Mutating a minibinder against L-threonylcarbamoyladenylate synthase

The target, L-threonylcarbamoyladenylate synthase from unclassified Candidatus Saccharibacteria: MIIFPDTDHPKLHDILRDGAIGVIKTDTLYGLVGRAEDEKAVEKIYSVKHRDTTKPLIVLVADEAQLFDPLPAVLSSTIDNYWPGPNSIIFESPSAPKWLRRSGSTVAYRMPANENLKRLLLEVGPLVAPSANREGEPPLEIGLQAEAYFGDEIDFIVDGGLVLDGQPSHLYHVTSGGDMEKVR

The starting 64-residue binder: MKSRVEELYEETLALALSLPEPRYAKLVRFIWNWGLDGMTQAQAIEQLEDARAEMRRKVAEANR

Predicted starting complex, target first:
């Protein structure tokens, strides 16, 4: 297990491109991340989290070019109210890899405002980013706790310090009429 | 063995599926698929209980 002080380290970028999974501080909570385009990394995250394999993961993107399907055109005039920011948006993404769509045709995307995270995404591509915990357990508040919690199941930790009273992203779905419906 | 969270989800989904509008079941499935990530078990139960209460209201309205 490797511990990094930040997400800018070139070795972190290299191991992520090579299929590593690990814990980072996101714009909301600590997340267990791996490259969204890497099927083996994504499947390992499901195994580590003990997550129901039919439940898709949230995908972080740096920009619209990293979306697997175009942003719905109806959102083009309003998307800046949500992205960049702590808002995940569900829309039809049939071109996304099957290991991201799972049993459906939708993906939830988030474009974080954090500049360090944006630079990481530009270097390694989109990342899956579920909360850093086994399913049904509380999310980690201190990144270094991931070492004892996950052990050798993860490859790296980026220590972002304490996340006190962290909240999951807001979650929206785009209706057939083009409206944003709040899921949570 | 089904957890309390799973039982609440299945009950809520069954209520939503009994309604003619497909949007209710879709919303309940979105809650299940992504909406509980990052929540404690108590928070997840509360969110599903709120959803169940809403679906019960919709079913009661449909039966008038």
């Amino acid at each position: 297990m490797i511990i990094f002080p930040d997400t800018d380290h070139p070795k972190l970028h290299d191991i992520l491109r090579d299929g590593a999974i690990g814990v980072i501080k996101t714009d909301t909570l600590y997340g267990l991340v791996g490259r969204a385009e890497d099927e083996k990394a994504v499947e390992k995250i499901y195994s580590v989290k003990h997550r129901d394999t039919t439940k898709p993961l949230i995908v972080l993107v740096a920009d619209e070019a990293q979306l697997f399907d175009p942003l719905p055109a109806v959102l083009s005039s309003t998307i800046d109210n949500y992205w960049p920011g702590p808002n995940s948006i569900i829309f039809e993404s049939p071109s996304a890899p099957k290991w991201l769509r799972r049993s459906g045709s939708t993906v939830a995307y988030r474009m974080p405002a954090n500049e360090n995270l944006k630079r990481l995404l530009l270097e390694v591509g989109p990342l899956v980013a579920p909360s850093a915990n086994r399913e049904g357990e509380p999310p980690l508040e201190i990144g270094l706790q991931a070492e004892a919690y996950f052990g050798d199941e993860i490859d790296f930790i980026v220590d972002g310090g304490l996340v006190l009273d962290g909240q999951p992203s807001h979650l929206y779905h785009v209706t057939s009429g083009g409206d944003m419906e709040k899921v949570r | 063995m089904k957890s309390r969270v799973e039982e609440l989800y299945e009950e809520t989904l069954a209520l939503a599926l009994s309604l003619p509008e497909p949007r209710y079941a879709k919303l309940v499935r979105f809650i299940w698929n992504w909406g509980l990530d990052g929540m404690t078990q108590a928070q997840a139960i509360e969110q599903l209980e709120d959803a169940r209460a809403e679906m019960r209201r919709k079913v009661a309205e449909a039966n008038r």

The site combined a largely nonpolar patch on the target's strands (Ile90, Ala108, His173, Val183) with a polar region around its Lys49, Arg51 and Ser131. The binder's second helix lay against the patch, and the following loop reached the polar region.

All structures and changes in binding described here were predicted, not measured. Each step was compared with the reference, the best design up to that point. Mutated residues always belong to the binder, and their contact partners to the target.

The first step combined Phe30 to Tyr, Asn33 to Leu, Leu36 to Pro and Asp37 to Thr. Phe30 had rested on target Ile90, His173 and Val183, Asn33 had met Arg51 and Pro56, and Leu36 had grazed Arg184. Asp37 had formed salt bridges with Lys49 and Arg51 and hydrogen bonds with Ser131. Modeling suggested that the binder lost much of its affinity. No reliable pose emerged, perhaps because threonine lacks the charge for those bridges and proline disrupts helices.

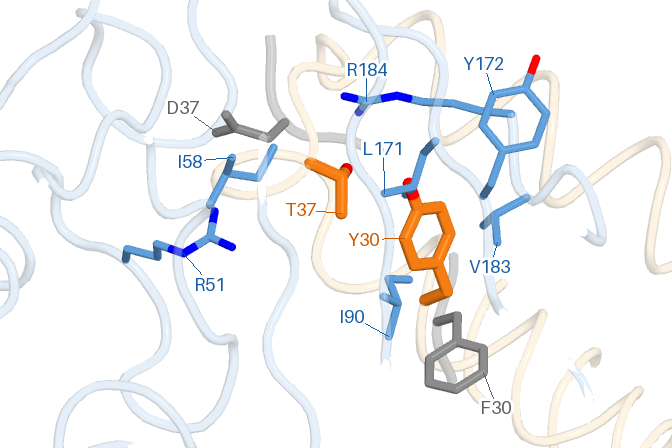
Asp37 to Thr and Phe30 to Tyr overlaid on the reference pose near target Arg51, Ile90 and Val183, with old side chains gray, new ones orange and target residues blue. In every panel, a dashed line is a polar contact in that particular model; the text follows the consensus of the predictions, so the two can differ.

The second step changed the same contact residues: Phe30 to Ser, Asn33 to Leu, Leu36 to Lys and Asp37 to Ser. The set likely disfavored complex formation strongly. The binder adopted another pose, with both serines at target Gln145, suggesting that too little remained to hold it in place.

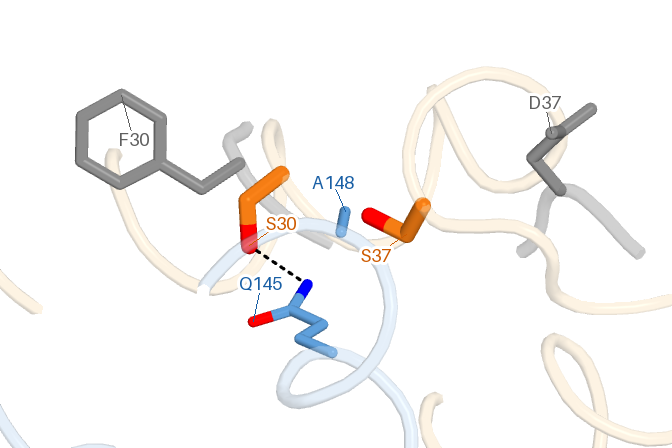
Asp37 to Ser and Phe30 to Ser near target Gln145 and Ala148, with the old binder overlaid on the variant's pose.

Leu27 to Tyr came with Leu36 to Ile, replacing residues that had packed on target Val183 and grazed Arg184, respectively. Predicted affinity fell. Tyr27 only skimmed the surface, binder Arg23 lost its salt bridge to target Glu181, and Asp37 lost some contacts, so the helix may have sat less snugly.

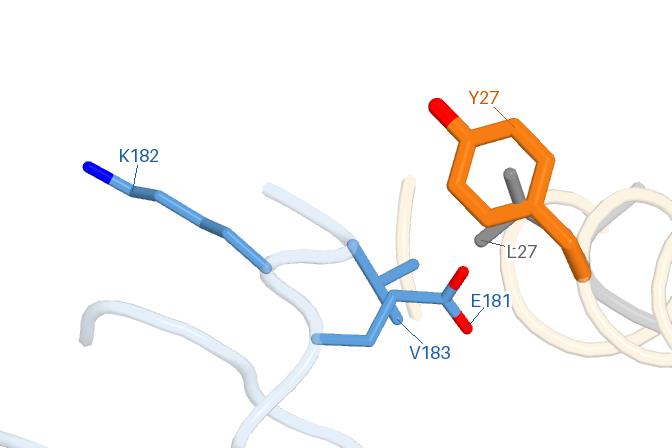
Leu27 to Tyr beside target Glu181, Lys182 and Val183.

Next came Arg23 to Glu, Phe30 to Trp, Ile31 to Gln and Leu36 to Met. Arg23 had paired with target Glu181, and Ile31, like Phe30, had touched Val183. Computed recognition was poorer than in the reference. Trp30 kept the old ring's partners and Gln31 hydrogen-bonded to the Val183 backbone, but Glu23 made no lasting contact, possibly repelled by Glu181.

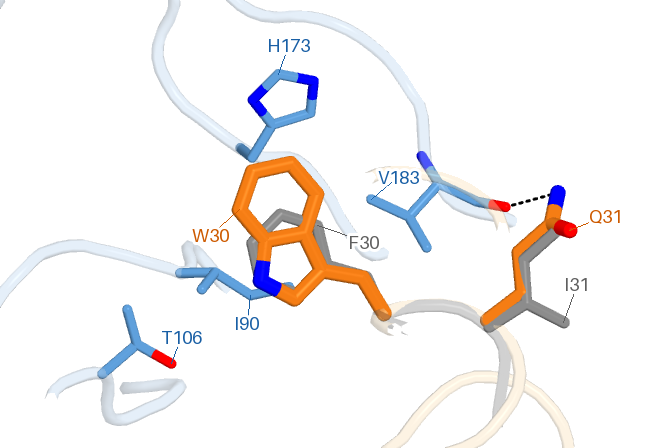
Phe30 to Trp and Ile31 to Gln with target Ile90, His173 and Val183.

The fifth step made Asn33 to Glu, Gly35 to Leu, Asp37 to Thr and Gly38 to Val. The glycine backbones had hydrogen-bonded to target Arg184 and Ser131, respectively, flanking Asp37 and its salt bridges. The predicted result for binding was a large loss, without a dependable pose. Bulky replacements may have crowded this close approach, and the aspartate's charge was gone too.

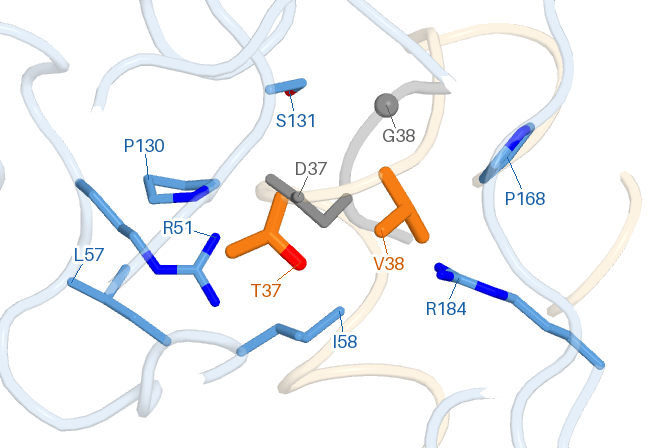
Asp37 to Thr and Gly38 to Val overlaid on the reference pose near target Arg51, Ser131 and Pro168.

Phe30 to Asn and Trp34 to Tyr altered neighboring rings on the patch, where Trp34 had nestled among target Pro56, Ile90, Thr106, Val107 and Ala108. Set against the reference, modeled binding was far inferior. The binder could not be placed with confidence, and shrinking both rings together may have removed too much packing.

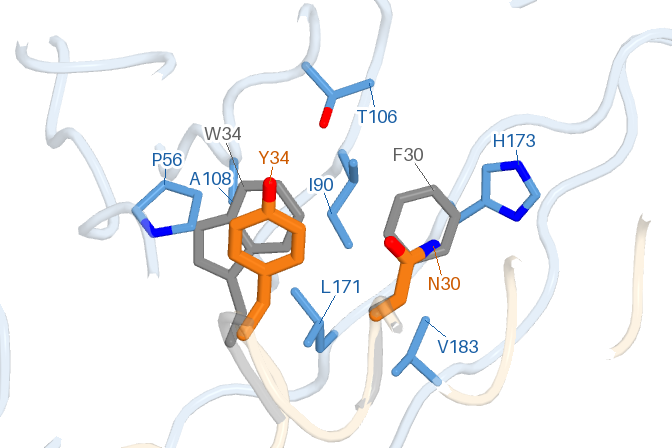
Trp34 to Tyr and Phe30 to Asn overlaid on the reference pose near target Pro56, Ile90 and His173.

Trp34 to Tyr returned with Lys26 to Leu, Gly38 to Ala and Asn63 to Arg. Trp34 had sat in its pocket and Gly38 against target Ser131, while the other two had no regular partners. Modeling suggested a steep drop in affinity. With no trustworthy pose, the cause could not be traced.

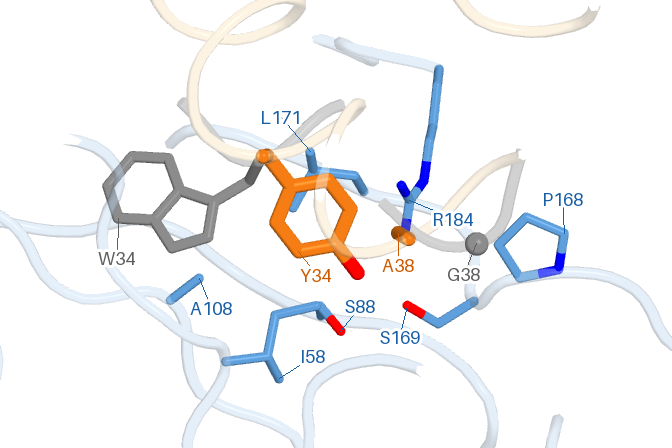
Trp34 to Tyr and Gly38 to Ala overlaid on the reference pose near target Ala108, Pro168 and Leu171.

The eighth step paired Lys26 to Leu, at a position free of contacts, with Leu27 to Lys, at one resting on target Val183. The pair likely favored complex formation, and the variant became the reference. Leu26 found no partner, Lys27 brushed Lys182 and Val183, and binder Trp34 gained target Ile58 while Arg23 lost its salt bridge. These contacts did not clearly explain the gain.

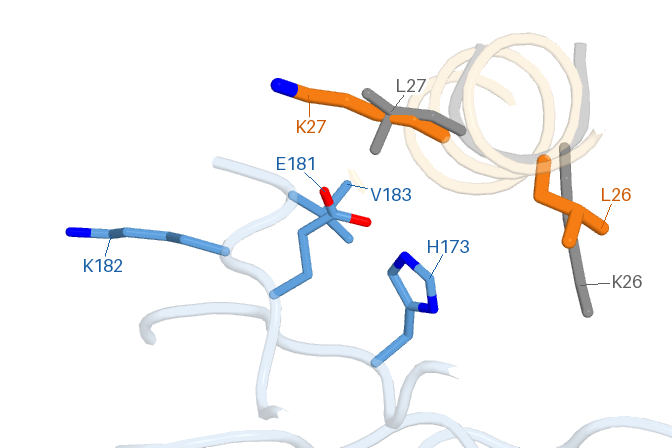
Leu27 to Lys and Lys26 to Leu near target His173, Glu181 and Val183.

Arg23 to Gln, Phe30 to Tyr, Leu36 to Arg and Asp37 to Pro followed. Arg23 and Leu36 had made only glancing contacts, whereas Phe30 lay on the patch and Asp37 bridged target Lys49 and Arg51. Predicted affinity fell sharply, and no credible pose remained. Proline offers neither a charge nor a backbone NH, making it a plausible cause.

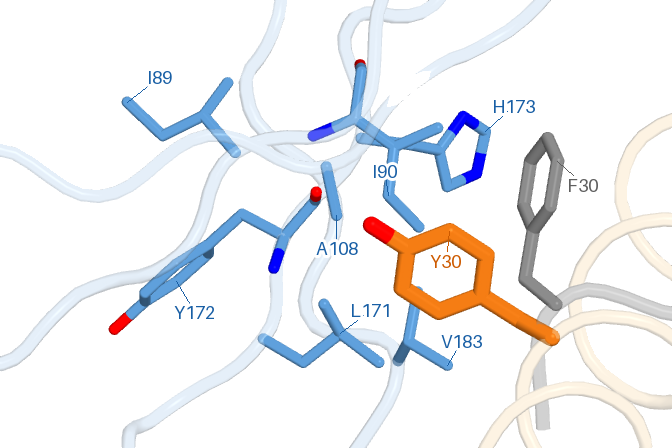
Phe30 to Tyr overlaid on the reference pose near target Ile90, Leu171 and His173.

In the tenth step, Lys27 to Val accompanied Thr40 to Leu. Lys27 had brushed target Lys182 and Val183, and Thr40 had leaned on Pro138. Computed recognition was much poorer, with no settled pose. Such modest contacts hardly explained this, although valine's low helix propensity may have contributed.

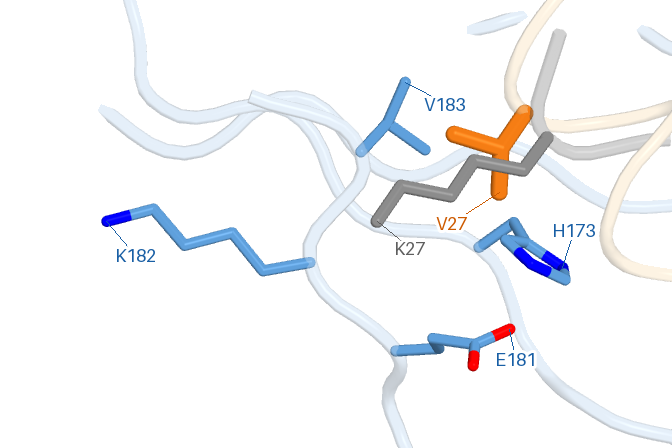
Lys27 to Val overlaid on the reference pose near target Glu181, Lys182 and Val183.

Trp34 to Tyr was then combined with Gln41 to Trp. Trp34 had filled the pocket around target Pro56 and Ile90, and Gln41, in the third helix, had shared a backbone hydrogen bond with Gly136. The predicted result for binding was a gain, making this the reference.

Tyr34 kept most of the packing and hydrogen-bonded to the target Thr106 side chain and the backbones of Thr106 and Val107. Trp41 kept its backbone bond and settled onto Glu135 and Gly136, while binder Leu26 reached target His173. Tyrosine's hydroxyl probably suited the pocket's polar edge, but given the earlier Tyr34 variants, the new tryptophan or the Leu26 and Lys27 background may have been needed.

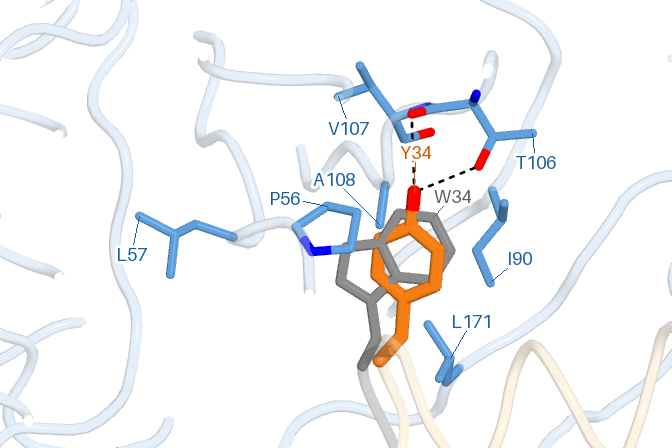
Trp34 to Tyr among target Pro56, Ile90, Thr106, Val107 and Ala108.

Arg23 to Val and Trp32 to Gln replaced a faint contact with target Glu181 and a ring lying on Lys55. Against the reference, modeled binding was far inferior. Val23 had no stable partner, and Gln32 still met Lys55. The size of the loss was unexplained, though glutamine cannot cover a lysine as an aromatic ring does.

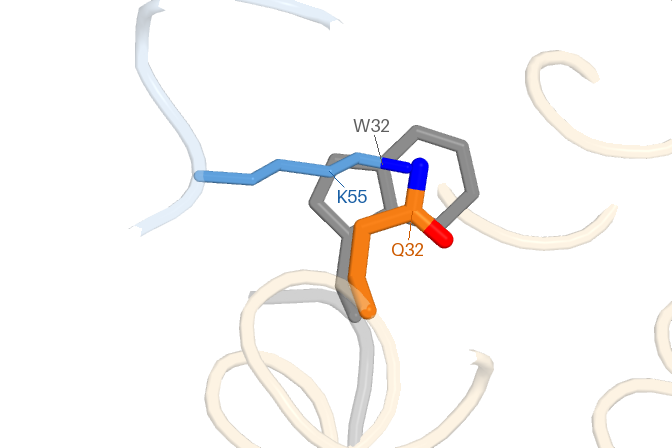
Trp32 to Gln beside target Lys55.

The thirteenth step made Ile31 to Val, Asn33 to His, Leu36 to His and Gly38 to Ala, at residues that had met target Val183, Arg51 and Pro56, Arg184, and Ser131, respectively. Modeling suggested that the binder lost affinity. His36 hydrogen-bonded to Lys55, and Ala38 kept Ser131 while reaching Pro168. However, position 33 and Asp37 both lost their bonds to target Arg51, and Gly35 its bond to Arg184, which probably outweighed the additions.

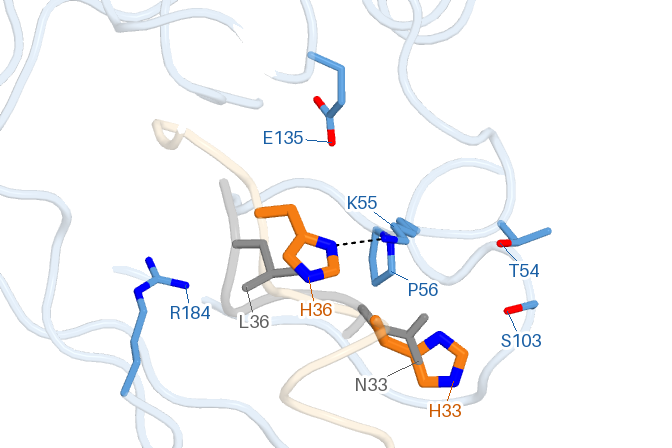
Asn33 to His and Leu36 to His near target Lys55, Pro56 and Arg184.

Phe30 to Tyr, Tyr34 to Met, Gly35 to Ala and Asp37 to Pro together altered contacts with the patch, the pocket, target Arg184 and the Lys49 and Arg51 pair. They likely disfavored complex formation severely. No convincing pose was found, plausibly because the pocket's hydrogen bonds and the salt bridges were removed at once.

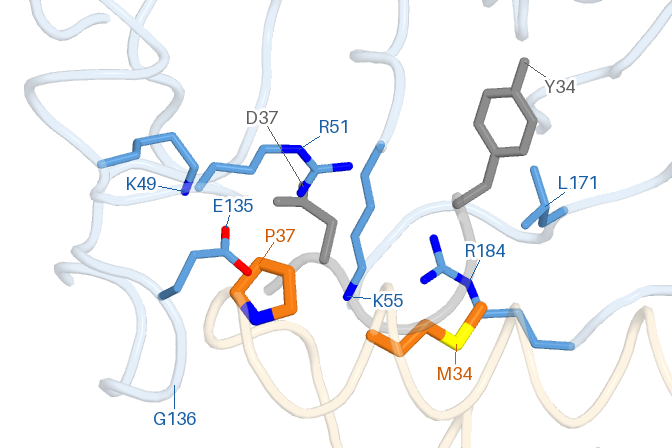
Tyr34 to Met and Asp37 to Pro overlaid on the reference pose near target Lys49, Arg51 and Leu171.

Next were Arg23 to Gln, Ile31 to Val, Asn33 to Ser and Met39 to Thr. Ile31 had packed on target Val183 and Asn33 on Pro56, while the others had touched only lightly. Predicted affinity fell. Ser33 kept the backbone bond to Arg51 but lost Pro56, and binder Tyr34 lost target Leu171, suggesting that the smaller side chains loosened the fit.

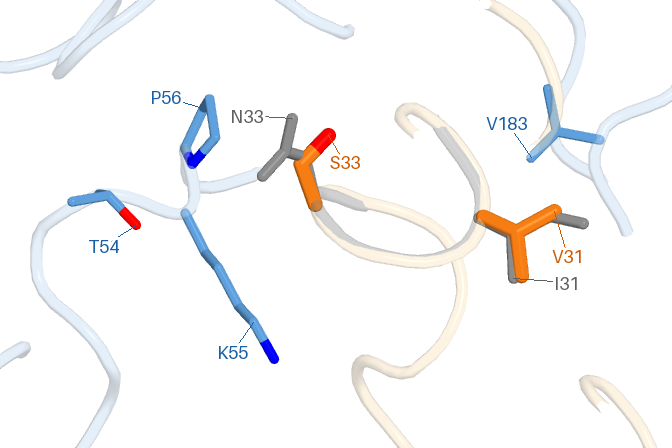
Asn33 to Ser and Ile31 to Val near target Pro56 and Val183.

Tyr34 to Glu and Asp37 to His replaced the pocket residue and the partner of target Lys49 and Arg51. Computed recognition was far poorer, and the pose was uncertain. Burying a charge in a mostly nonpolar pocket while removing one beside two basic residues was probably doubly costly.

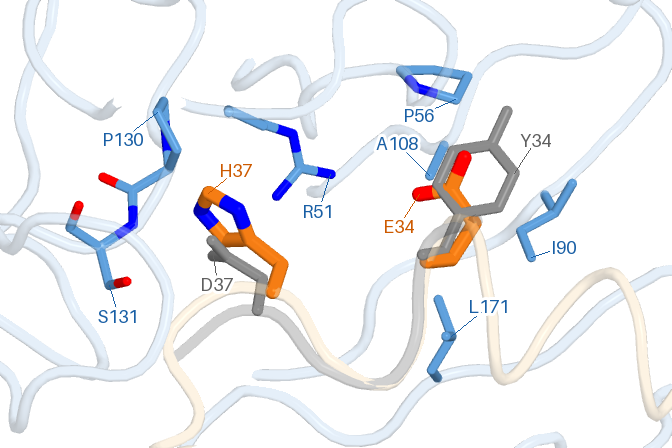
Tyr34 to Glu and Asp37 to His overlaid on the reference pose near target Arg51, Pro56 and Ile90.

The seventeenth step made Pro22 to Glu, Phe30 to Ser, Asn33 to Leu and Gln47 to Phe. Pro22 had lacked a partner, Phe30 had covered the patch, Asn33 had met target Arg51 and Pro56, and Gln47 had grazed Arg184. The predicted result for binding was a gain, and the variant became the reference.

Glu22 hydrogen-bonded to target Ser176 and Ser30 to His173, Leu33 kept asparagine's contacts, and Phe47 packed on Arg184. Binder Leu26 and Lys27 also gained packing, so the smaller residue at 30 may have let the helix settle closer. Ser30 and Leu33 had both appeared in the second step, but here Leu36 and Asp37 were intact and other mutations were present. No single mutation could be credited.

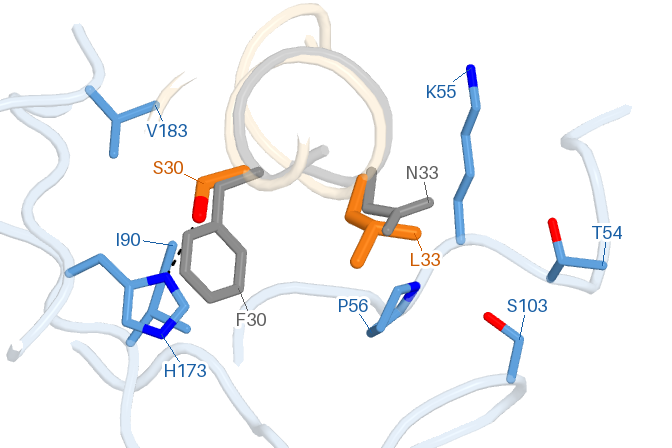
Phe30 to Ser and Asn33 to Leu near target Pro56, His173 and Val183.

This design was the best overall, with a confidently modeled interface and far better predicted binding than the start. It carried Glu22, Leu26, Lys27, Ser30, Leu33, Tyr34, Trp41 and Phe47: MKSRVEELYEETLALALSLPEERYALKVRSIWLYGLDGMTWAQAIEFLEDARAEMRRKVAEANR

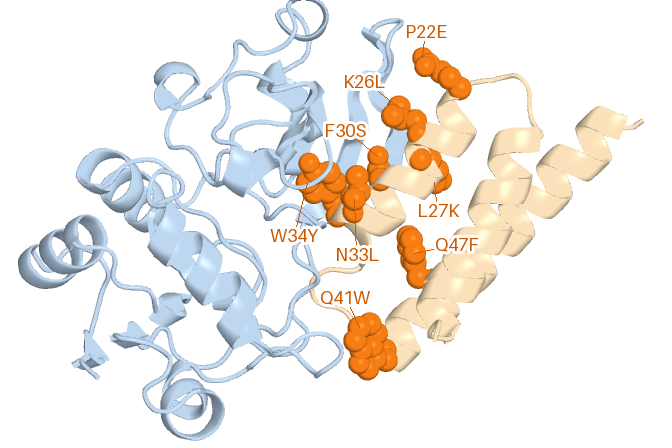
The final complex, with the target pale blue, the binder pale orange and side chains differing from the start as orange spheres.

For this target, the predictions favored an aromatic residue at binder position 34, with tyrosine adding hydrogen bonds to target Thr106 and Val107, and aspartate at 37 facing Lys49, Arg51 and Ser131. Every variant lacking Asp37 was predicted to bind far worse, although each carried other mutations. The favored designs also kept Ile31 on target Val183, Trp32 on Lys55, Leu36 and Thr40, and glycines at 35 and 38 where the backbone approached the target.

Around this core, the predictions favored, in combination, rings at binder positions 41 and 47, leucines at 26 and 33, lysine at 27, and hydrogen-bonding side chains at 22 and 30. They argued against a charge in the pocket, proline at 36 or 37, and bulky replacements for the glycines.